# Mutating a nanobody against a YjgF-like protein

The target was a eukaryotic YjgF-like protein: MPAAERTLVTVLGAPRPNFDAYSLVVRSTGDTIHVAGFMGDDPETGKIVEGGVAAQADQAMKNIETCLKAAGSGVEKIVRRRMYFMNIKQDIKTVMDVWDRHVPKPQPVSTAVQISGLAKEGALIELEVEAEA

The starting nanobody, numbered sequentially along its chain, was: EVQLVESGGGLVQAGGSLRLSCVASGITLEKDLTAWYRQPPGNERDWVATIYLESINYADSVKGRFTVSRDNAKNTLYLQMNSLEPEDTATYYCWDSYNEIWGQGTLVTVSS

This is the structural model for those sequences.
């Protein structure tokens, strides 16, 4: 069975990502689902989960998956991710490992940046996605 | 089926030590985010420690006294508890994040 209806675009002459960690270009056809950014919020308490950036990223992905399922989509249909780190050099490897546990290849297009603050006290990471229906 | 089974709880005097085990089946602990929680009598379940790959985090209340480790060959998570205090009295639970499953717990009672 084919994956989501998105199509990876082969690109010549642009810098290549290491180990297919993300796609340079994804073409999609159909409705686009836009999901709010999620920190590692516990859905029952609204507080950032304990356990450091790995636990927070894990919870953020669960929150994202809940939203995608509600919209009739899934993590395999994600076409774009945005990653917002309080400390990117410290945390990027851990967050990518968590991401890869949740999201199968082929990976979406990606932006990852360090930022000076997040909305909730104690938040170390926020994840945002767009997916195809 | 996925199953987590805790063991090693018991009665111990303050200042003592205890080692808890959590044996997993149906999952590979090395690849999953797993944690220890505890529920003191009559209270909410509190986070104790989390381990994922090389990342280990502890609650402030246990830092320096408790050590989490994992034996991948035995698919077992451990919690070494040293310098136990009566406030550590609780039922201790193992949790796996990916499958969202809890063990049944093991009771630790620390006497003064």
């Amino acid at each position: 069975m084919p994956a989501a209806e998105r199509t990876l675009v082969t690109v010549l002459g642009a810098p290549r990502p290491n180990f297919d960690a993300y796609s340079l270009v994804v073409r999609s056809t159909g409705d686009t689902i836009h999901v709010a950014g999620f920190m590692g919020d516990d859905p029952e308490t609204g507080k950032i989960v304990e356990g450091g950036v790995a636990a927070q990223a894990d919870q953020a992905m669960k929150n994202i998956e809940t939203c995608l399922k509600a919209a009739g989509s899934g993590v395999e249909k994600i076409v774009r991710r945005r990653m917002y780190f309080m400390n990117i050099k410290q945390d990027i490897k851990t967050v990518m490992d968590v991401w890869d546990r949740h999201v199968p290849k082929p990976q979406p297009v990606s932006t990852a940046v360090q930022i000076s603050g997040l909305a909730k006290e104690g938040a170390l990471i926020e994840l945002e996605v767009e997916a195809e229906a | 089926e996925v199953q987590l089974v805790e063991s090693g709880g018991g009665l111990v005097q303050a200042g003592g030590s205890l080692r808890l085990s959590c044996v997993a089946s149906g999952i590979t602990l090395e690849k999953d985010l797993t944690a220890w929680y505890r529920q003191p009598p009559g209270n909410e379940r509190d986070w104790v420690a989390t381990i994922y790959l090389e990342s280990i985090n502890y609650a402030d209340s246990v830092k320096g006294r408790f050590t989490v480790s994992r034996d991948n060959a035995k698919n077992t998570l451990y919690l070494q508890m040293n310098s136990l205090e009566p406030e550590d009295t609780a039922t201790y639970y193992c949790w796996d994040s990916y499958n969202e499953i809890w063990g049944q717990g093991t009771l630790v009672t620390v006497s003064s």

All the structures and binding outcomes here were predicted by a computer model, and none was measured in the lab.

## CDR1, CDR3 and the helical surface

With L33F introduced in CDR1, the nanobody's predicted affinity for the target fell sharply. The original leucine lay against the target's A54, A55 and D58, and with phenylalanine the model could not settle on a binding position. A rigid ring probably needed more room than this stretch of helix offered, so L33 stayed.

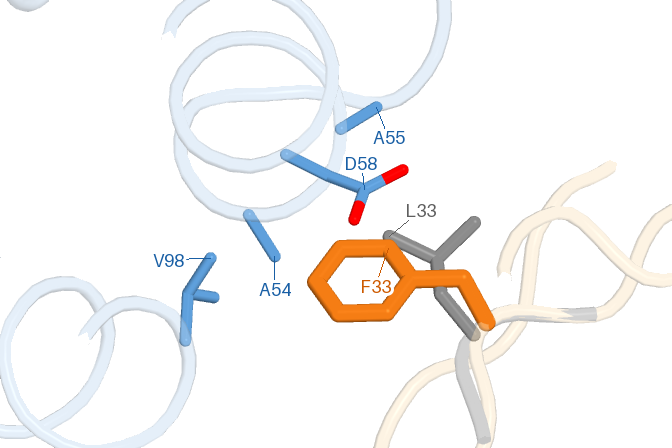
L33F beside the target's A54, A55, D58 and V98, with the old side chain in gray, the new one in orange and target residues in blue. Only one of the repeated predictions is pictured each time, with dashes for its possible hydrogen bonds; a bond that most other predictions lack is treated as absent in the text.

The S97P variant, in CDR3, was predicted to be far less able to bind. The binder's serine had hydrogen-bonded to the target's D58 and K62, and its backbone also bonded to K62. The variant gave no reliable complex. Proline has no hydroxyl and constrains the backbone, so it may have disturbed both kinds of interaction. It was dropped.

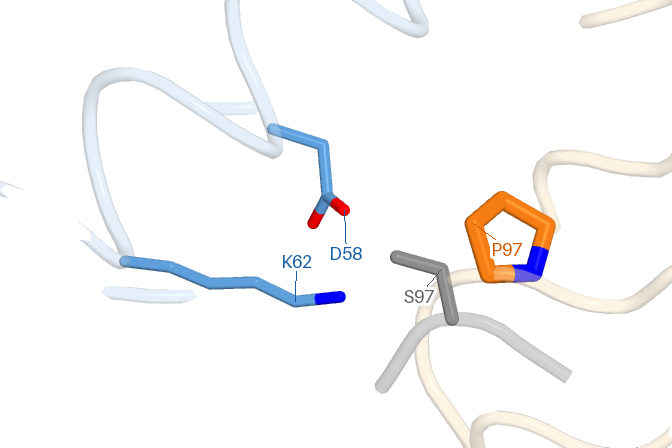
S97P with the target's D58 and K62.

For S97H, the model's call was much weaker binding, again with no dependable placement on the target. Histidine can form hydrogen bonds, but its ring is much larger than serine's side chain and holds its polar atoms farther out. The spot beside the target's D58 and K62 seemed to need a group that was small as well as polar, and the serine remained.

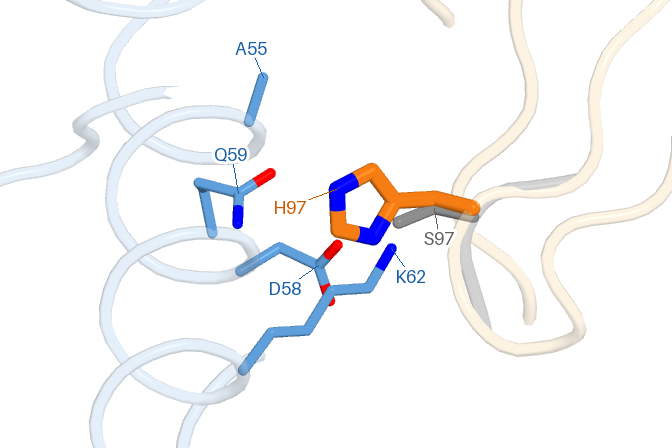
S97H laid onto the earlier design's pose, near the target's A55, D58, Q59 and K62.

## CDR2 and the glycine loop

In the T50Y variant, the binder's computed hold on the target was far weaker. The CDR2 threonine had rested on G51 in a target loop, whereas the tyrosine version could not be placed with any certainty. Glycine lets a partner come right up to the backbone, and a large ring may have prevented that close approach. T50 was retained.

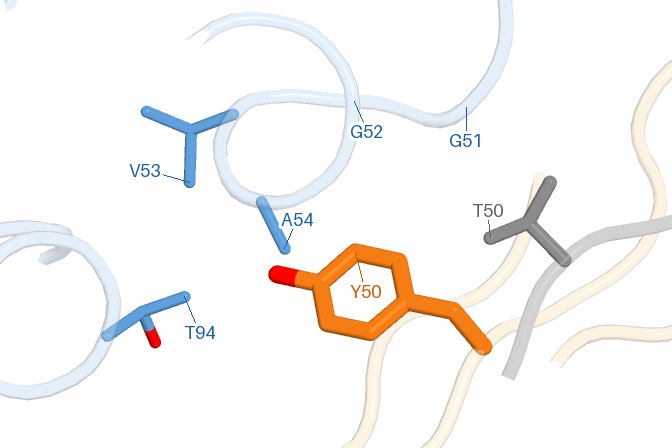
T50Y with the target's G51, G52, V53, A54 and T94.

## Around the target's R101 and D97

Per the model, Y98F in CDR3 probably enhanced recognition of the target. Tyrosine had leaned on the target's R101, while phenylalanine lay against both R101 and D58. Nearby, the binder's Y52 picked up contact with the target's T94 but lost its hydrogen bond to the backbone of target D97.

The mutation removed only a hydroxyl. That group is costly to bury without a good partner, so losing it may have let the ring settle more snugly between the charged side chains. Y98F became part of the working design.

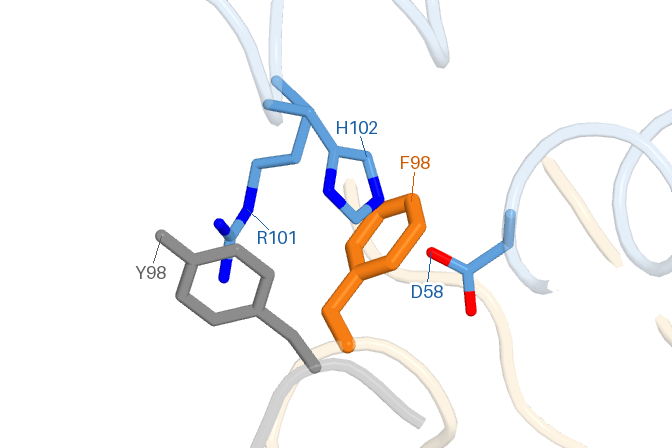
Y98F among the target's D58, R101 and H102.

With L53K added in CDR2, the modelled affinity rose. Leucine had simply touched the target's D97, but lysine formed a salt bridge with it. The new positive charge also sat near the target's K93, a potential source of repulsion. Pairing with the aspartate apparently outweighed that cost, and L53K joined Y98F in the working design.

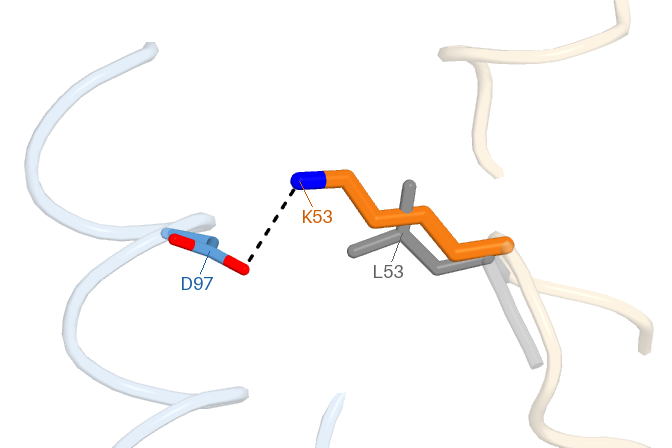
L53K next to the target's D97.

The F98L variant was expected to leave the binder much less able to bind. Where phenylalanine had covered the target's D58 and R101, leucine only grazed R101. The binder's Y52 also lost contact with target T94, and its N57 lost a hydrogen bond to the backbone of target G51. Being hydrophobic was evidently not enough at this position, where a broad, flat ring probably mattered. F98 stayed.

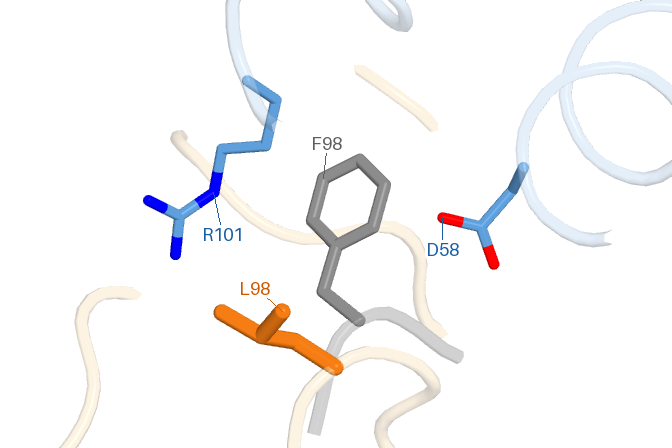
F98L with the target's D58 and R101.

For Y52Q/F98L, the prediction was weaker binding. In CDR2, glutamine kept tyrosine's contacts with the target's A54 and V98 but not with T94. The binder's L98 rested on target R101 without reaching D58, and its D32 gained a salt bridge to R101.

The decline was smaller than with F98L alone, so glutamine may have softened the loss in this setting, though the contacts did not clearly show how. Neither mutation was kept.

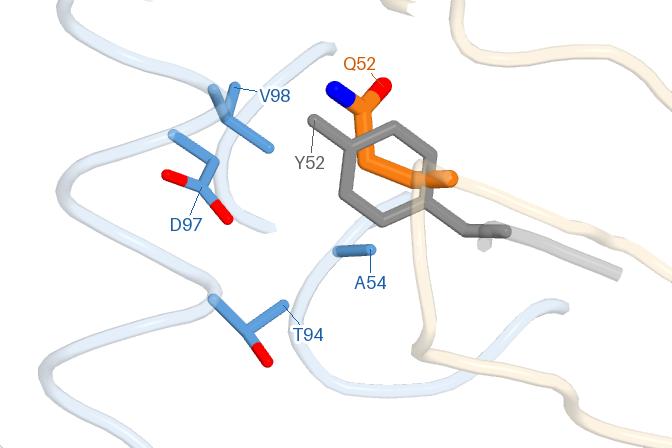
The Y52Q mutation of Y52Q/F98L, with the target's A54, T94, D97 and V98.

In the Y52F variant, the predicted hold on the target was essentially unchanged. The ring still lay on the target's A54 and V98, and it touched D97 in place of T94. The binder's K53 lost its salt bridge to D97, while its K31 and D32 gained polar contacts with target R101. These shifts may have cancelled out, and the hydroxyl appeared dispensable. The working design kept Y52.

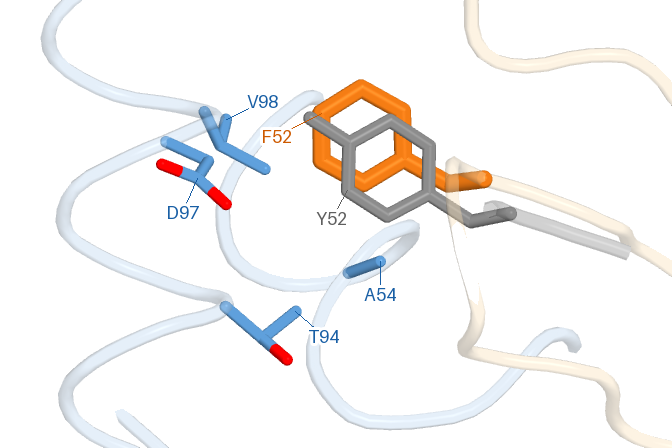
Y52F against the target's A54, T94, D97 and V98.

According to the model, the reversion F98Y probably impaired recognition severely. Tyrosine stayed on the target's R101 but no longer contacted D58. The binder's L33 also lost D58, and its Y52 lost target T94. Together with the earlier Y98F result, this suggested that the site preferred a ring without a polar tip, even with K53 present. Phenylalanine was retained.

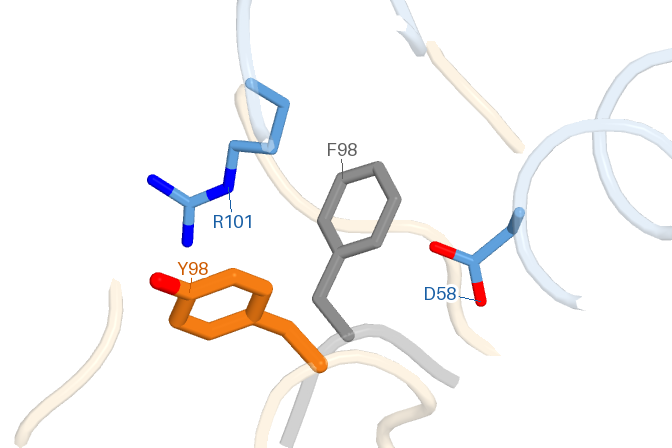
F98Y beside the target's D58 and R101.

With D32N introduced in CDR1, the computed affinity held steady. The aspartate had no consistent target contact in the working design, although it had paired with the target's R101 in the starting one. Asparagine made a hydrogen bond to R101, yet this brought no clear benefit, perhaps because an exposed bond competes with water. D32N was not carried forward.

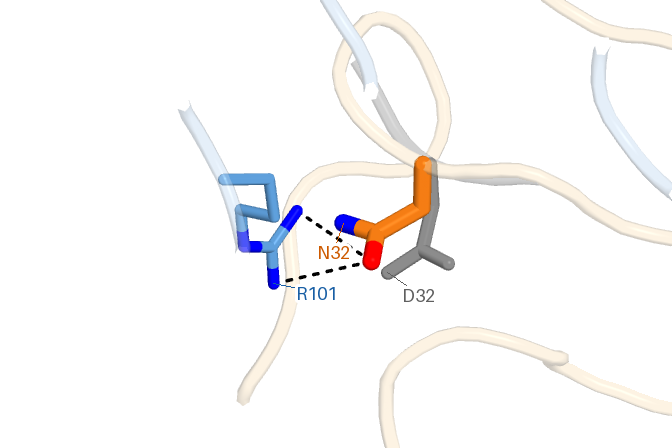
D32N near the target's R101.

## Around the target's G51, T94 and K62

The T50I/E100S variant was predicted to be far less able to engage the target, and no trustworthy complex emerged. The binder's T50 had sat on target G51, while E100 in CDR3 had lain along target K62 and formed a salt bridge with it.

Isoleucine may have crowded the glycine loop, as tyrosine seemed to, and serine lacked glutamate's reach and charge. Because both changed at once, the loss could not be assigned to either. The pair was discarded.

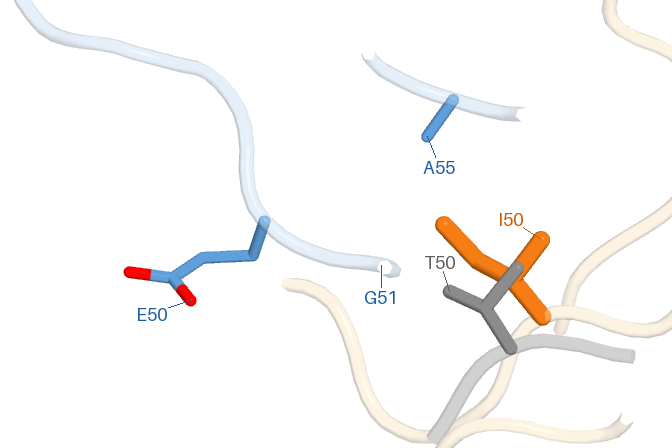
The T50I mutation of T50I/E100S, with the target's E50, G51 and A55.

For D32E/S55N, the model called binding stronger. Neither original binder residue had a consistent contact with the target. E32 only brushed the target's R101, while N55 in CDR2 made a new hydrogen bond to the target's T94.

Asparagine's longer reach offered a plausible explanation, but neither mutation was tested alone, so the gain belonged to the pair. Both entered the working design alongside L53K and Y98F.

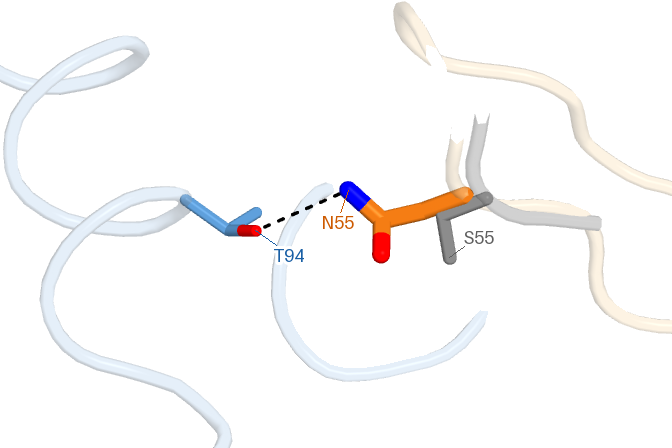
The S55N mutation of D32E/S55N, with the target's T94.

In the E100K variant, the binder's modelled grip was about the same. Lysine still lay against the target's K62, but the salt bridge was gone, and the binder's E32 gained one with target R101. That tolerance of a charge reversal suggested that the pairing with K62 was not essential, or that the new bridge compensated. E100 stayed in the working design.

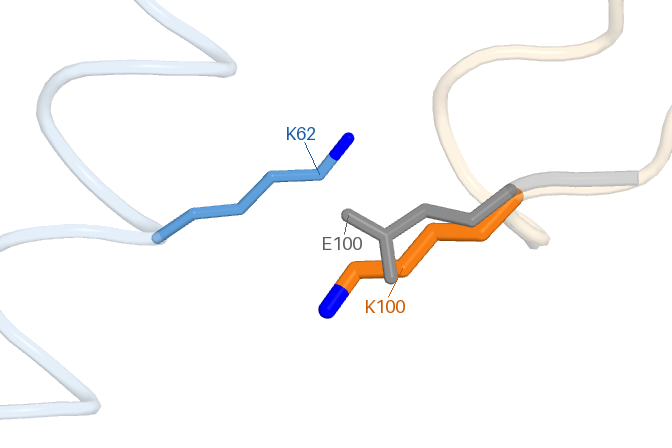
E100K alongside the target's K62.

## CDR3 across the target's D58 and R101

Per the model, S97T/F98E probably weakened recognition a great deal. Threonine made only glancing contact with the target's D58 and K62, where serine had been hydrogen-bonded. Glutamate scarcely reached target R101 and lost the ring's contact with D58. The binder's N55 also lost its hydrogen bond to target T94.

Threonine's extra methyl may have displaced the hydroxyl, and glutamate may have been unwelcome near the acidic D58. The variant could not separate these effects, and neither mutation was kept.

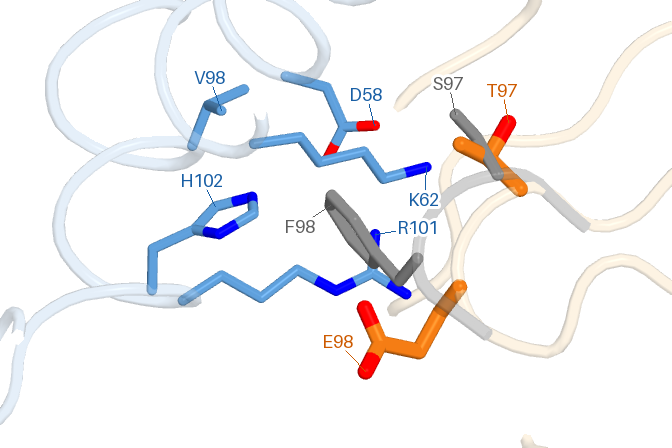
S97T/F98E with the target's D58, K62, V98, R101 and H102.

With F98E/N99W introduced, predicted affinity dropped steeply. This time the glutamate did form a salt bridge with the target's R101, though contact with D58 was again missing. The binder's N99 had lightly touched R101, and tryptophan found no lasting partner. The binder's Y52 and N55 both lost their contacts with target T94.

Either mutation could have contributed, but the result fitted the idea that charge pairing was a poor replacement for the phenylalanine ring. The working design was left as it was.

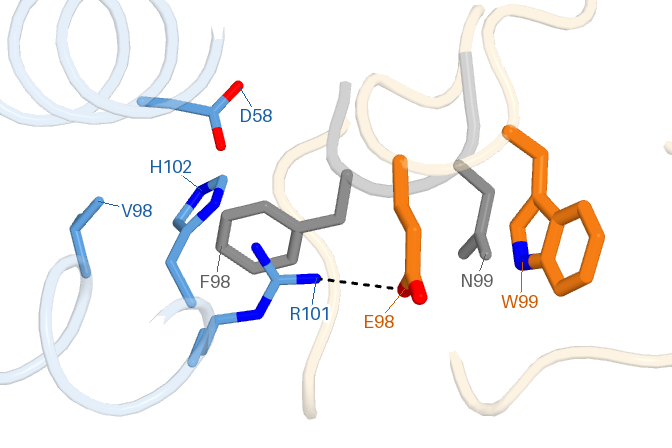
F98E/N99W with the target's D58, V98, R101 and H102.

## What this target wants from a binder

The best design carried D32E/L53K/S55N/Y98F. It was predicted to bind far better than the starting nanobody, with a confidently modelled interface.

Its sequence was: EVQLVESGGGLVQAGGSLRLSCVASGITLEKELTAWYRQPPGNERDWVATIYKENINYADSVKGRFTVSRDNAKNTLYLQMNSLEPEDTATYYCWDSFNEIWGQGTLVTVSS

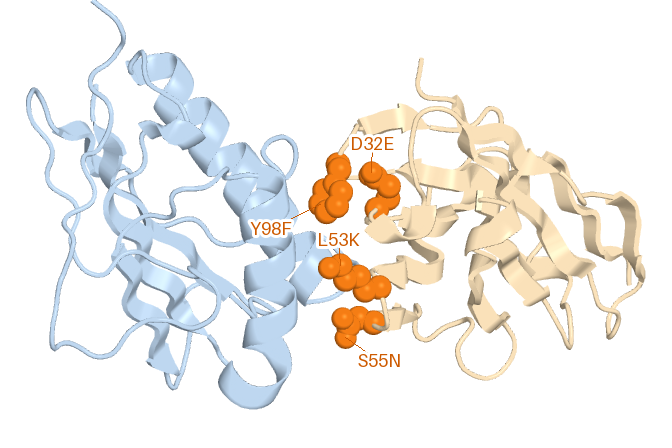
The whole final complex, with the target in pale blue, the binder in pale orange and the side chains that differ from the start as orange spheres.

In CDR3, the predictions favored a small serine at binder position 97, hydrogen-bonded to the target's D58 and K62, next to a phenylalanine at 98 spanning the target's D58 and R101. In CDR1, they favored leucine at 33 against the target's A54 and D58.

In CDR2, they favored a compact threonine at 50 on the target's G51, where the binder's untested W47 and N57 also rested. Tyrosine or phenylalanine suited binder position 52, over the target's A54 and V98, and lysine suited 53, opposite the target's D97. Asparagine at 55, bonded to the target's T94, was favored in combination with glutamate at 32. Charge mattered less at binder positions 32 and 100, where D32N and E100K made little predicted difference.

The changes to avoid, on these predictions, were extra bulk at binder positions 33, 50 and 97, proline at 97, and any of the tested replacements for F98. A new hydrogen bond or salt bridge did not guarantee a gain. The modelled target favored a close fit first, with polar contacts added where they left that fit intact.